The target is a bacterial D-alanyl-D-alanine endopeptidase.

Target sequence: MVIDDESGTVLYAKNPSTVQPIASITKLMTAMVVIDAQLDLQERIEITEQDKSTIKWSSSRLRVGTVMTRDDLLRLALMASENRAASALARTYPGGEEAAVAAMNEKAMRMGLSSTRFDDPTGLSSGNVSTAADLARLVQYARRYPVVSEYSTTHEHTVKTRFGPSVFANTNRLVHTNSWNIDLSKTGFIVEAGRCLVMHLSIAAKPMTFVFLDSSGRFTPFADANRIRDWLDPSFTGQKKLK

Starting binder sequence: DEEEEDDIEDLIEEIVDLMMEIVFLLDDPDGDDDERLFRIYIKELKKVVKIFNKKSKVKISIEKLEELIEFVVENFDDKRAFFIIKEFLEFLVQ

The predicted pose of the binder on its target:
């Protein structure tokens, strides 16, 4: 789904009302709810056994016993889609994970996201569902949060822990190129959802919202985004470099 | 043993995460900054594999992991690539 945000015109849509698992796109809502709580961003939080998923086998680069600030956890959840970071943010939310998830669903309701539901703060549950139309509204709303825009478009971040330094890079490869003007981004992947990508960006000075759900087969969400940009502004076609 | 086993599980999760980032990187034909990102992920993967090899009875090489990545990228979609990589690593430590 591709939207011109200035006019509200839907420039492209495929199945915009189909309810699907959204994977780590969930972390946009988790971050907003945590930011709304106005907690101390410099509070040091330890990754615990409770941050290991009980929903399904998942990957994480934050070993149990890793300690970092809430600020670092927000950045890693948004930039690198870190599951244990999102879990720890929800666990340390006032009232714990259950309260965080309730706040996510309450916020979705207040935003009019009638086809959106959250079961967990990470998106590992296939019960975390939305539509492309609802996610476009979520992305547009999330721009009210400068932290979300900044941390979701961070290129790379080094975390120093008792286990040594770890370098994390933004999971959206388009953020790493200077031919894209992206100010909010989130990727997602679970087997049930496929590859997902949401972005707010500018093309030819026009504000745009891109939502790609369940990118499967031969086309990645990044390939889809490149084709749509080339369609909207053919002057970009000659600027790509070969590897 | 239980503490050592937990450390190995975390290391496997980190290895799988880094391998999948490389799979996603190689799946995409457009690569403005892909060489730098590849070097970042490979460097991080080498660090974790070194720690894994110190703690695990089974040793793995970066070359074998790179061969597995190339094999899954060439032959499978991302969903199946994830399961193959995960199952391979879990099998190694059983």
């Amino acid at each position: 789904m591709v939207i011109d945000d200035e006019s509200g015109t839907v420039l492209y849509a495929k199945n915009p009302s189909t309810v699907q698992p959204i994977a780590s796109i969930t972390k946009l809502m988790t971050a907003m709810v945590v930011i709304d709580a106005q907690l101390d961003l410099q509070e040091r939080i330890e990754i615990t056994e409770q941050d290991k998923s009980t929903i399904k086998w998942s990957s994480s680069r934050l070993r149990v016993g890793t300690v970092m600030t809430r600020d670092d956890l927000l950045r890693l959840a948004l930039m690198a889609s870190e599951n244990r970071a999102a879990s720890a943010l929800a666990r340390t939310y006032p009232g714990g994970e259950e309260a965080a998830v309730a706040a996510m669903n309450e916020k979705a309701m207040r935003m009019g996201l009638s086809s959106t539901r959250f079961d967990d703060p990470t998106g590992l549950s296939s019960g975390n569902v939305s539509t492309a139309a609802d996610l476009a509204r979520l992305v547009q709303y999330a721009r009210r949060y400068p932290v979300v825009s900044e941390y979701s478009t961070t290129h790379e971040h080094t975390v120093k822990t008792r286990f040594g330094p770890s370098v994390f890079a933004n999971t959206n490869r388009l953020v790493h190129t200077n031919s894209w003007n992206i100010d909010l981004s989130k990727t997602g992947f679970i087997v049930e959802a496929g590859r997902c990508l949401v972005m707010h960006l500018s093309i030819a000075a026009k504000p745009m919202t891109f939502v790609f759900l369940d990118s499967s087969g031969r086309f990645t969400p990044f390939a889809d985004a490149n084709r749509i940009r080339d369609w909207l502004d053919p002057s970009f076609t000659g600027q790509k470099k070969l590897k | 043993d239980e503490e050592e086993e937990d450390d190995i599980e975390d290391l496997i999760e980190e290895i799988v995460d880094l391998m999948m980032e490389i799979v996603f990187l190689l799946d995409d034909p457009d690569g403005d900054d892909d060489e730098r990102l590849f070097r970042i992920y490979i460097k991080e993967l080498k660090k974790v594999v070194k720690i894994f090899n110190k703690k695990s009875k089974v040793k793995i090489s970066i070359e074998k992991l790179e061969e597995l990545i190339e094999f899954v990228v060439e032959n499978f979609d991302d969903k199946r690539a994830f399961f193959i990589i995960k199952e391979f690593l879990e099998f190694l430590v059983q």

Every structure and change in binding described here was computed, not measured.

With Glu14→Asn/Asp27→Tyr, the binder's predicted affinity fell sharply, and the starting sequence remained the working design. Both replacements removed an acid from helix 1. Glu14 had formed a salt bridge with target Arg61 and a backbone hydrogen bond with target Ser60, whereas Asn14 only rested against Arg61. Tyr27 traded a salt bridge to target Arg195 for contact with target Gly217. Neutral side chains probably served these arginines less well.

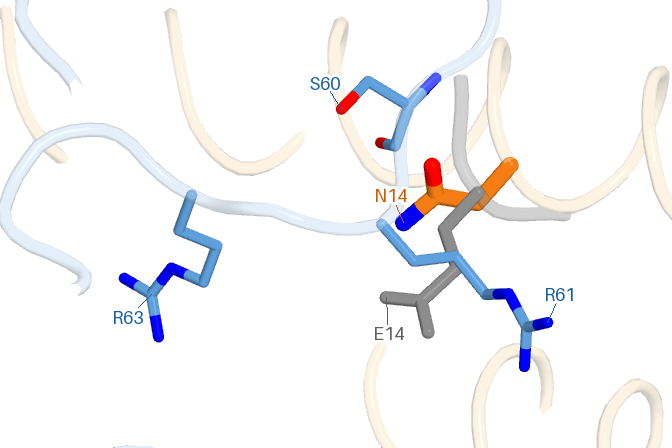
Glu14→Asn beside target Ser60, Arg61 and Arg63, with the old side chain gray, the new one orange and target residues blue. In every panel, a dashed line is a polar contact in that particular model; the text goes by what most predictions agree on, which may be fewer bonds.

In the next step, Phe24→Tyr/Phe83→Lys made the modelled binding worse and was dropped. Tyr24 in helix 1 kept the original ring's contacts with target Phe189 and Arg195. Position 83 in helix 4 had no lasting target contact either way, but nearby binder Lys79 lost its salt bridge to target Asp214, so the cost may have been indirect.

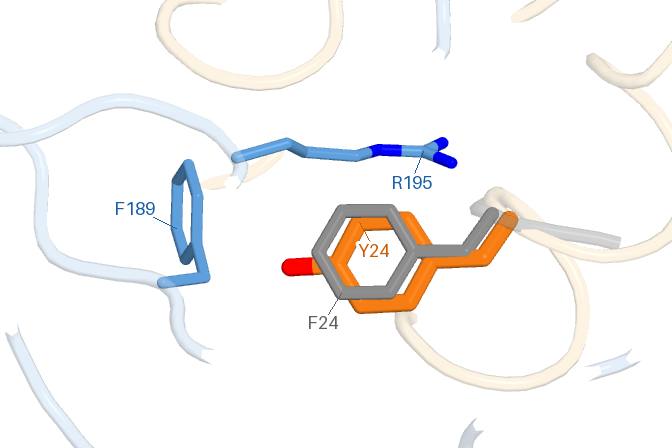
Phe24→Tyr with target Phe189 and Arg195.

The predicted verdict on Asp10→Ile/Asp28→Glu was much weaker binding. Asp10 in helix 1 had paired with target Lys52 and Arg84 and hydrogen-bonded to the backbone of target Val64; isoleucine kept only the contact with target Arg63. In the binder's loop, the longer Glu28 reached target Ala223 but lost the salt bridge to target Arg173. The new contacts apparently could not repay the lost charge pairs.

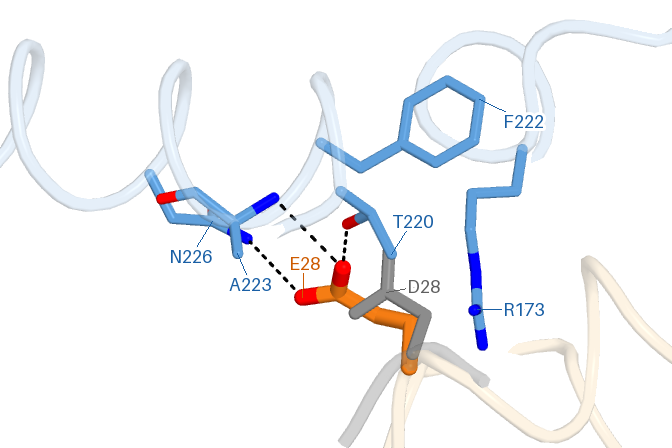
Asp28→Glu with target Arg173, Thr220, Phe222, Ala223 and Asn226.

Variant Asp33→Thr/Glu44→Tyr behaved as a severely compromised binder in the prediction. Loop residue 33 lost contact with target His176. In helix 2, Tyr44 hydrogen-bonded to the backbone of target Pro165 and Val167 but could not reproduce the glutamate's salt bridge to target Arg61. The binder also shifted on the target, suggesting that Glu44 had helped to position it.

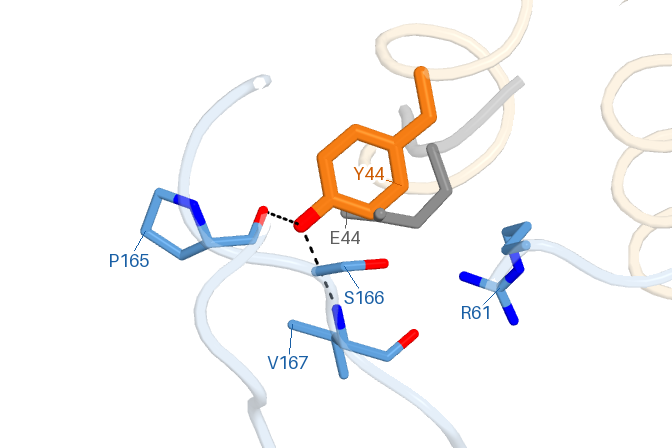
Glu44→Tyr with target Arg61, Pro165, Ser166 and Val167.

After Asp30→Tyr/Asp32→Phe, the binder was expected to hold on more loosely than the working design. Tyr30 settled against target Ala223 and Asn226, where aspartate had hardly reached the surface, but Phe32 gave up the contact with target Thr177. Binder Asp28 also lost hydrogen bonds to target Arg173 and Thr220, so the bulky rings may have disturbed the loop they shared with it.

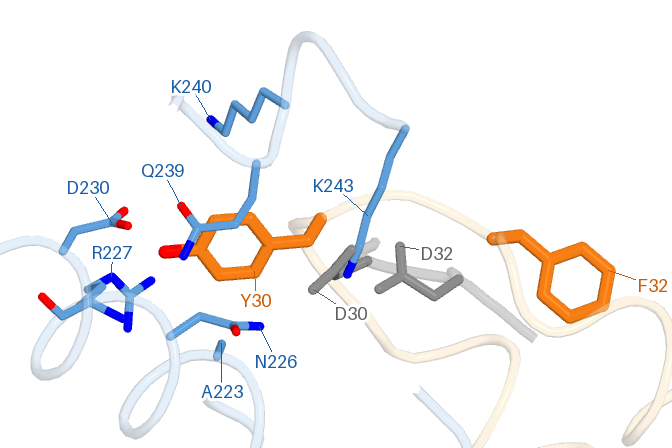
Asp30→Tyr/Asp32→Phe with nearby target residues, including Ala223, Asn226 and Lys240.

Compared with the working design, Glu14→Ile/Asp32→Glu ranked lower for predicted binding. Ile14 lay against target Arg61 and Phe163 but, like asparagine earlier, lacked the salt bridge to Arg61 and the backbone bond to target Ser60. Glu32 lost touch with target Thr177. Hydrophobic contact seemed a poor substitute at position 14, although the loop replacement may have shared the blame.

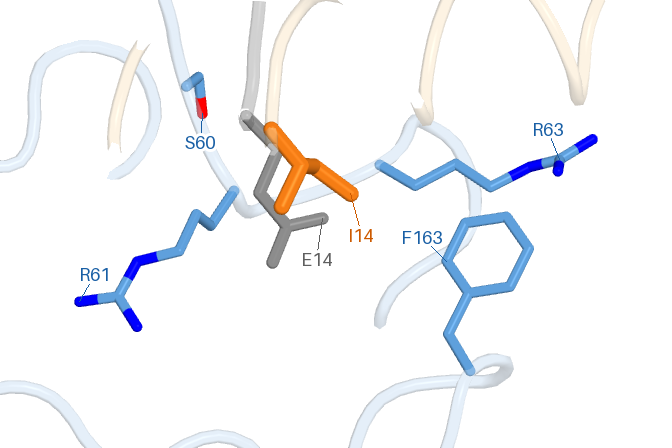
Glu14→Ile with target Ser60, Arg61, Arg63 and Phe163.

With Asp28→Arg/Glu44→Arg, computed affinity dropped steeply, and the binder could no longer be placed reliably on the target. The original acids had paired with target Arg173 and Arg61, respectively. Reversing both charges presumably turned attraction into repulsion at separate parts of the interface.

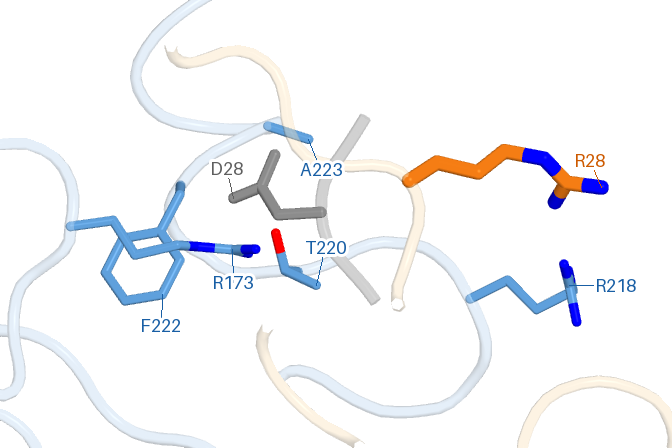
Asp28→Arg with target Arg173, Arg218, Thr220, Phe222 and Ala223.

Glu13→Phe/Glu44→Lys made predicted binding far worse and likewise left the binding arrangement uncertain. Glu13 in helix 1 had lain along target Trp57, Ser58 and Ser59 while pairing with target Arg84. Phenylalanine could offer no such polar bond, and Lys44 would have brought positive charge toward target Arg61. Either could have been responsible.

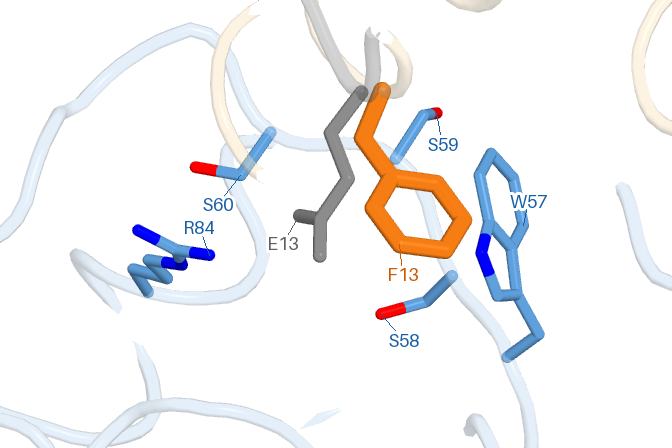
Glu13→Phe, laid onto the earlier design's pose, with target Trp57, Ser58, Ser59, Ser60 and Arg84.

For Asp6→Gly/Leu37→Phe, the computed verdict was a large loss of binding. Gly6 removed a loop charge that had sat near the like-charged target Glu49. Phe37 in helix 2 kept leucine's contact with target His176 and added target Ala169, while binder Arg36 lost its hydrogen bond to His176. These modest changes did not explain so large a decline.

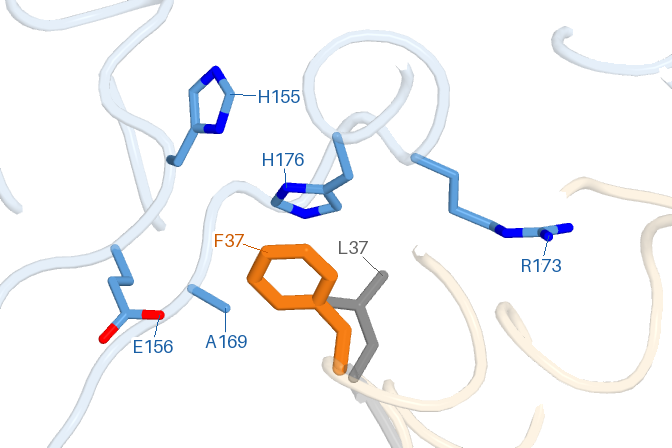
Leu37→Phe with target His155, Glu156, Ala169, Arg173 and His176.

Variant Asp10→Glu/Glu44→Ala was modelled as a much poorer binder, with no trustworthy placement on the target. Glu10 preserved the charge that had faced target Lys52 and Arg84. Alanine, however, had no carboxylate to pair with target Arg61 or bond to the backbone of target Val167, making it the likelier cause.

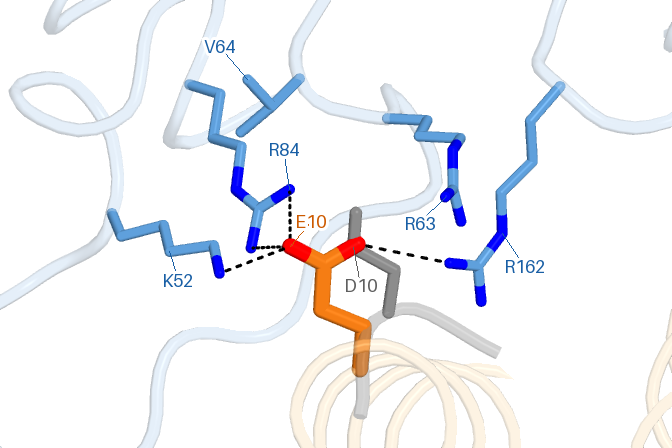
Asp10→Glu with target Lys52, Arg63, Val64, Arg84 and Arg162.

After Asp10→Glu/Asp17→Ser, the binder was predicted to hold about as tightly as the working design, which stayed unchanged. Glu10 retained the salt bridge to target Arg84 and the bond to target Val64, though it now merely touched target Lys52. Ser17 in helix 1 lost the hydrogen bond to target Ser59 but stayed against target Arg61. This tolerance of Glu10 pointed further toward Ala44 as the problem in the previous step.

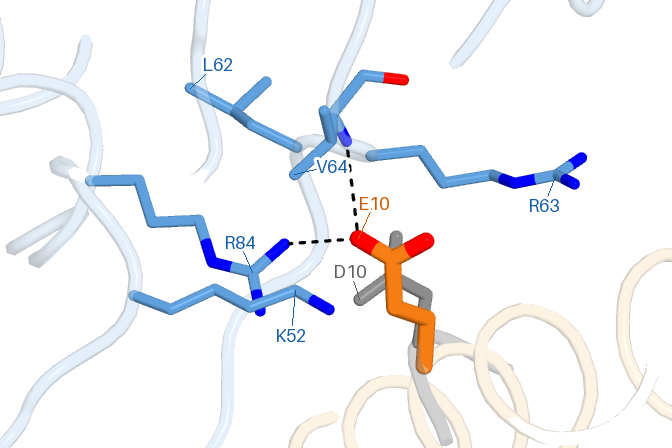
Asp10→Glu with target Lys52, Leu62, Arg63, Val64 and Arg84.

Set against the working design, Glu4→Leu/Gly31→Ile ranked higher for predicted binding, and both replacements were carried forward. Position 4 made no persistent target contact before or after. In the loop following helix 1, Ile31 leaned on target Arg173, which glycine had only grazed, and binder Leu25 joined it there. Binder Asp28 lost its backbone bond to Arg173 but gained a salt bridge to target Arg195. An arginine's long stem can accept hydrophobic contact while its tip pairs with acids, which plausibly explained the gain, though Ile31 was not tested alone.

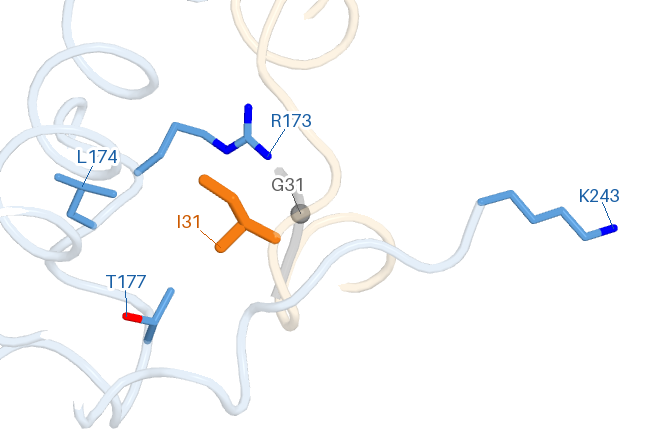
Gly31→Ile with target Arg173, Leu174, Thr177 and Lys243.

With Glu13→Gln/Lys86→Asn, expected affinity fell far below that of the new working design. Gln13 exchanged the salt bridge to target Arg84 for a hydrogen bond and no longer lay against target Trp57 and Ser59. In helix 4, the short Asn86 scarcely reached Trp57, on which lysine had rested. Loosening around this tryptophan from both helices may have been costly.

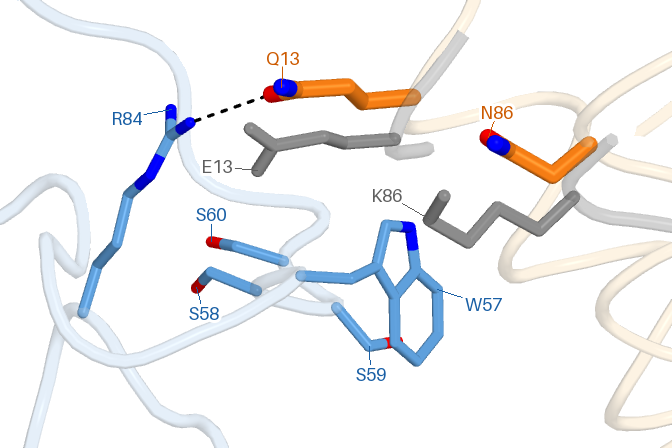
Glu13→Gln/Lys86→Asn with target Trp57, Ser58, Ser59, Ser60 and Arg84.

Glu13→Gln/Phe83→Ile made the modelled binding better, and this variant became the working design. With Lys86 in place, Gln13 lay along target Trp57, Ser58 and Ser59, hydrogen-bonding to both the Ser58 backbone and target Arg84. Unlike a carboxylate, its amide can donate as well as accept hydrogen bonds. Ile83 reached target Val191, which phenylalanine had not steadily contacted. The credit could not be divided, but the contrast with the previous step implicated Asn86 in that loss.

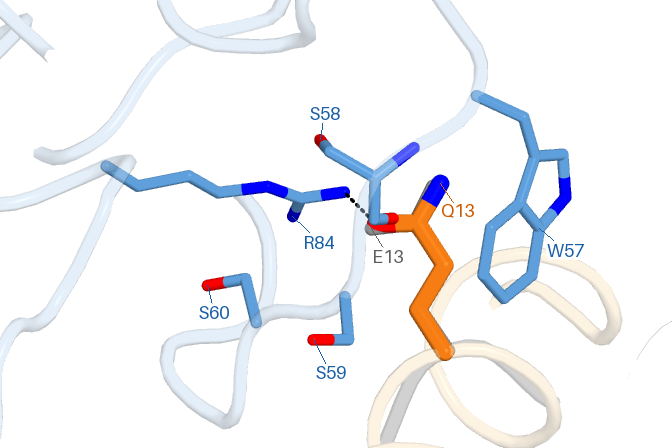
Glu13→Gln with target Trp57, Ser58, Ser59, Ser60 and Arg84.

The predicted verdict on Ile40→Phe/Lys86→Asn was far weaker binding, without a dependable model of the complex, and the pair was discarded. Ile40 in helix 2 had rested on target Val167, and Lys86 on target Trp57. The larger ring may have fitted poorly, but the recurrence of Asn86 in a steep decline again suggested that lysine's reach mattered.

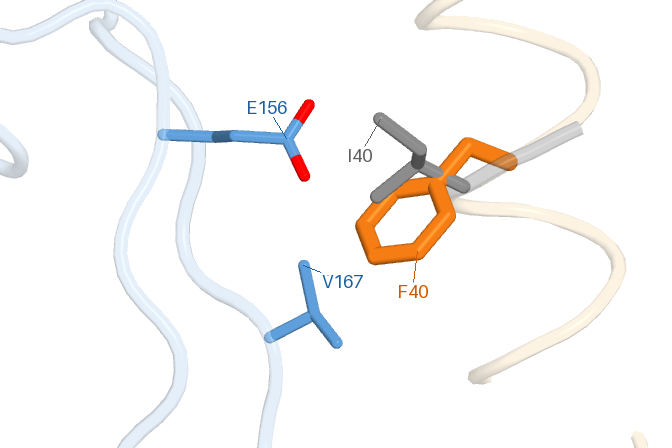
Ile40→Phe, laid onto the earlier design's pose, with target Glu156 and Val167.

The best design overall carried Glu4→Leu/Glu13→Gln/Gly31→Ile/Phe83→Ile. It was predicted to bind better than the starting design, with a confidently modelled interface.

Final binder sequence: DEELEDDIEDLIQEIVDLMMEIVFLLDDPDIDDDERLFRIYIKELKKVVKIFNKKSKVKISIEKLEELIEFVVENFDDKRAFIIIKEFLEFLVQ

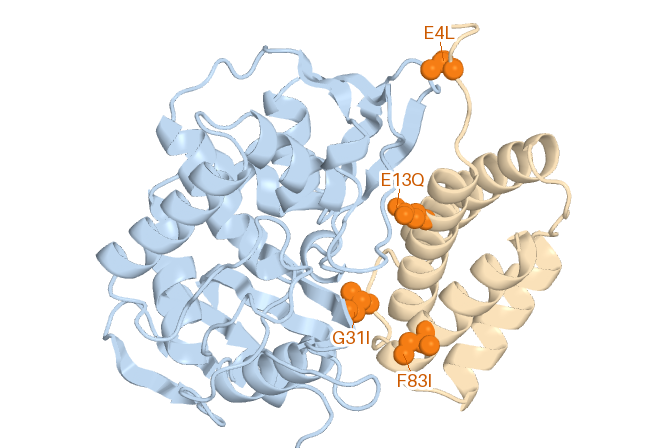
The final complex, with the target pale blue, the binder pale orange and side chains that differ from the start shown as orange spheres.

For this target, the predictions favored acids facing its basic residues: binder Asp10 toward Lys52 and Arg84, Glu14 and Glu44 toward Arg61, and Asp28 toward Arg173 and Arg195. Every variant lacking Glu44 fared far worse, although each carried a second replacement. Glutamate appeared tolerable at position 10, and position 13 accommodated a neutral, hydrogen-bonding glutamine.

Around these charges, the predictions favored designs with isoleucine at binder positions 31 and 83, against target Arg173 and Val191. They also favored keeping the long Lys86 on target Trp57, while binder Phe24 and Phe82 supplied aromatic contact with target Phe189. They argued against neutralizing or reversing the acids at binder positions 10, 14, 28 and 44, shortening Lys86, or adding aromatic bulk, since every pair that introduced a new ring lowered predicted binding.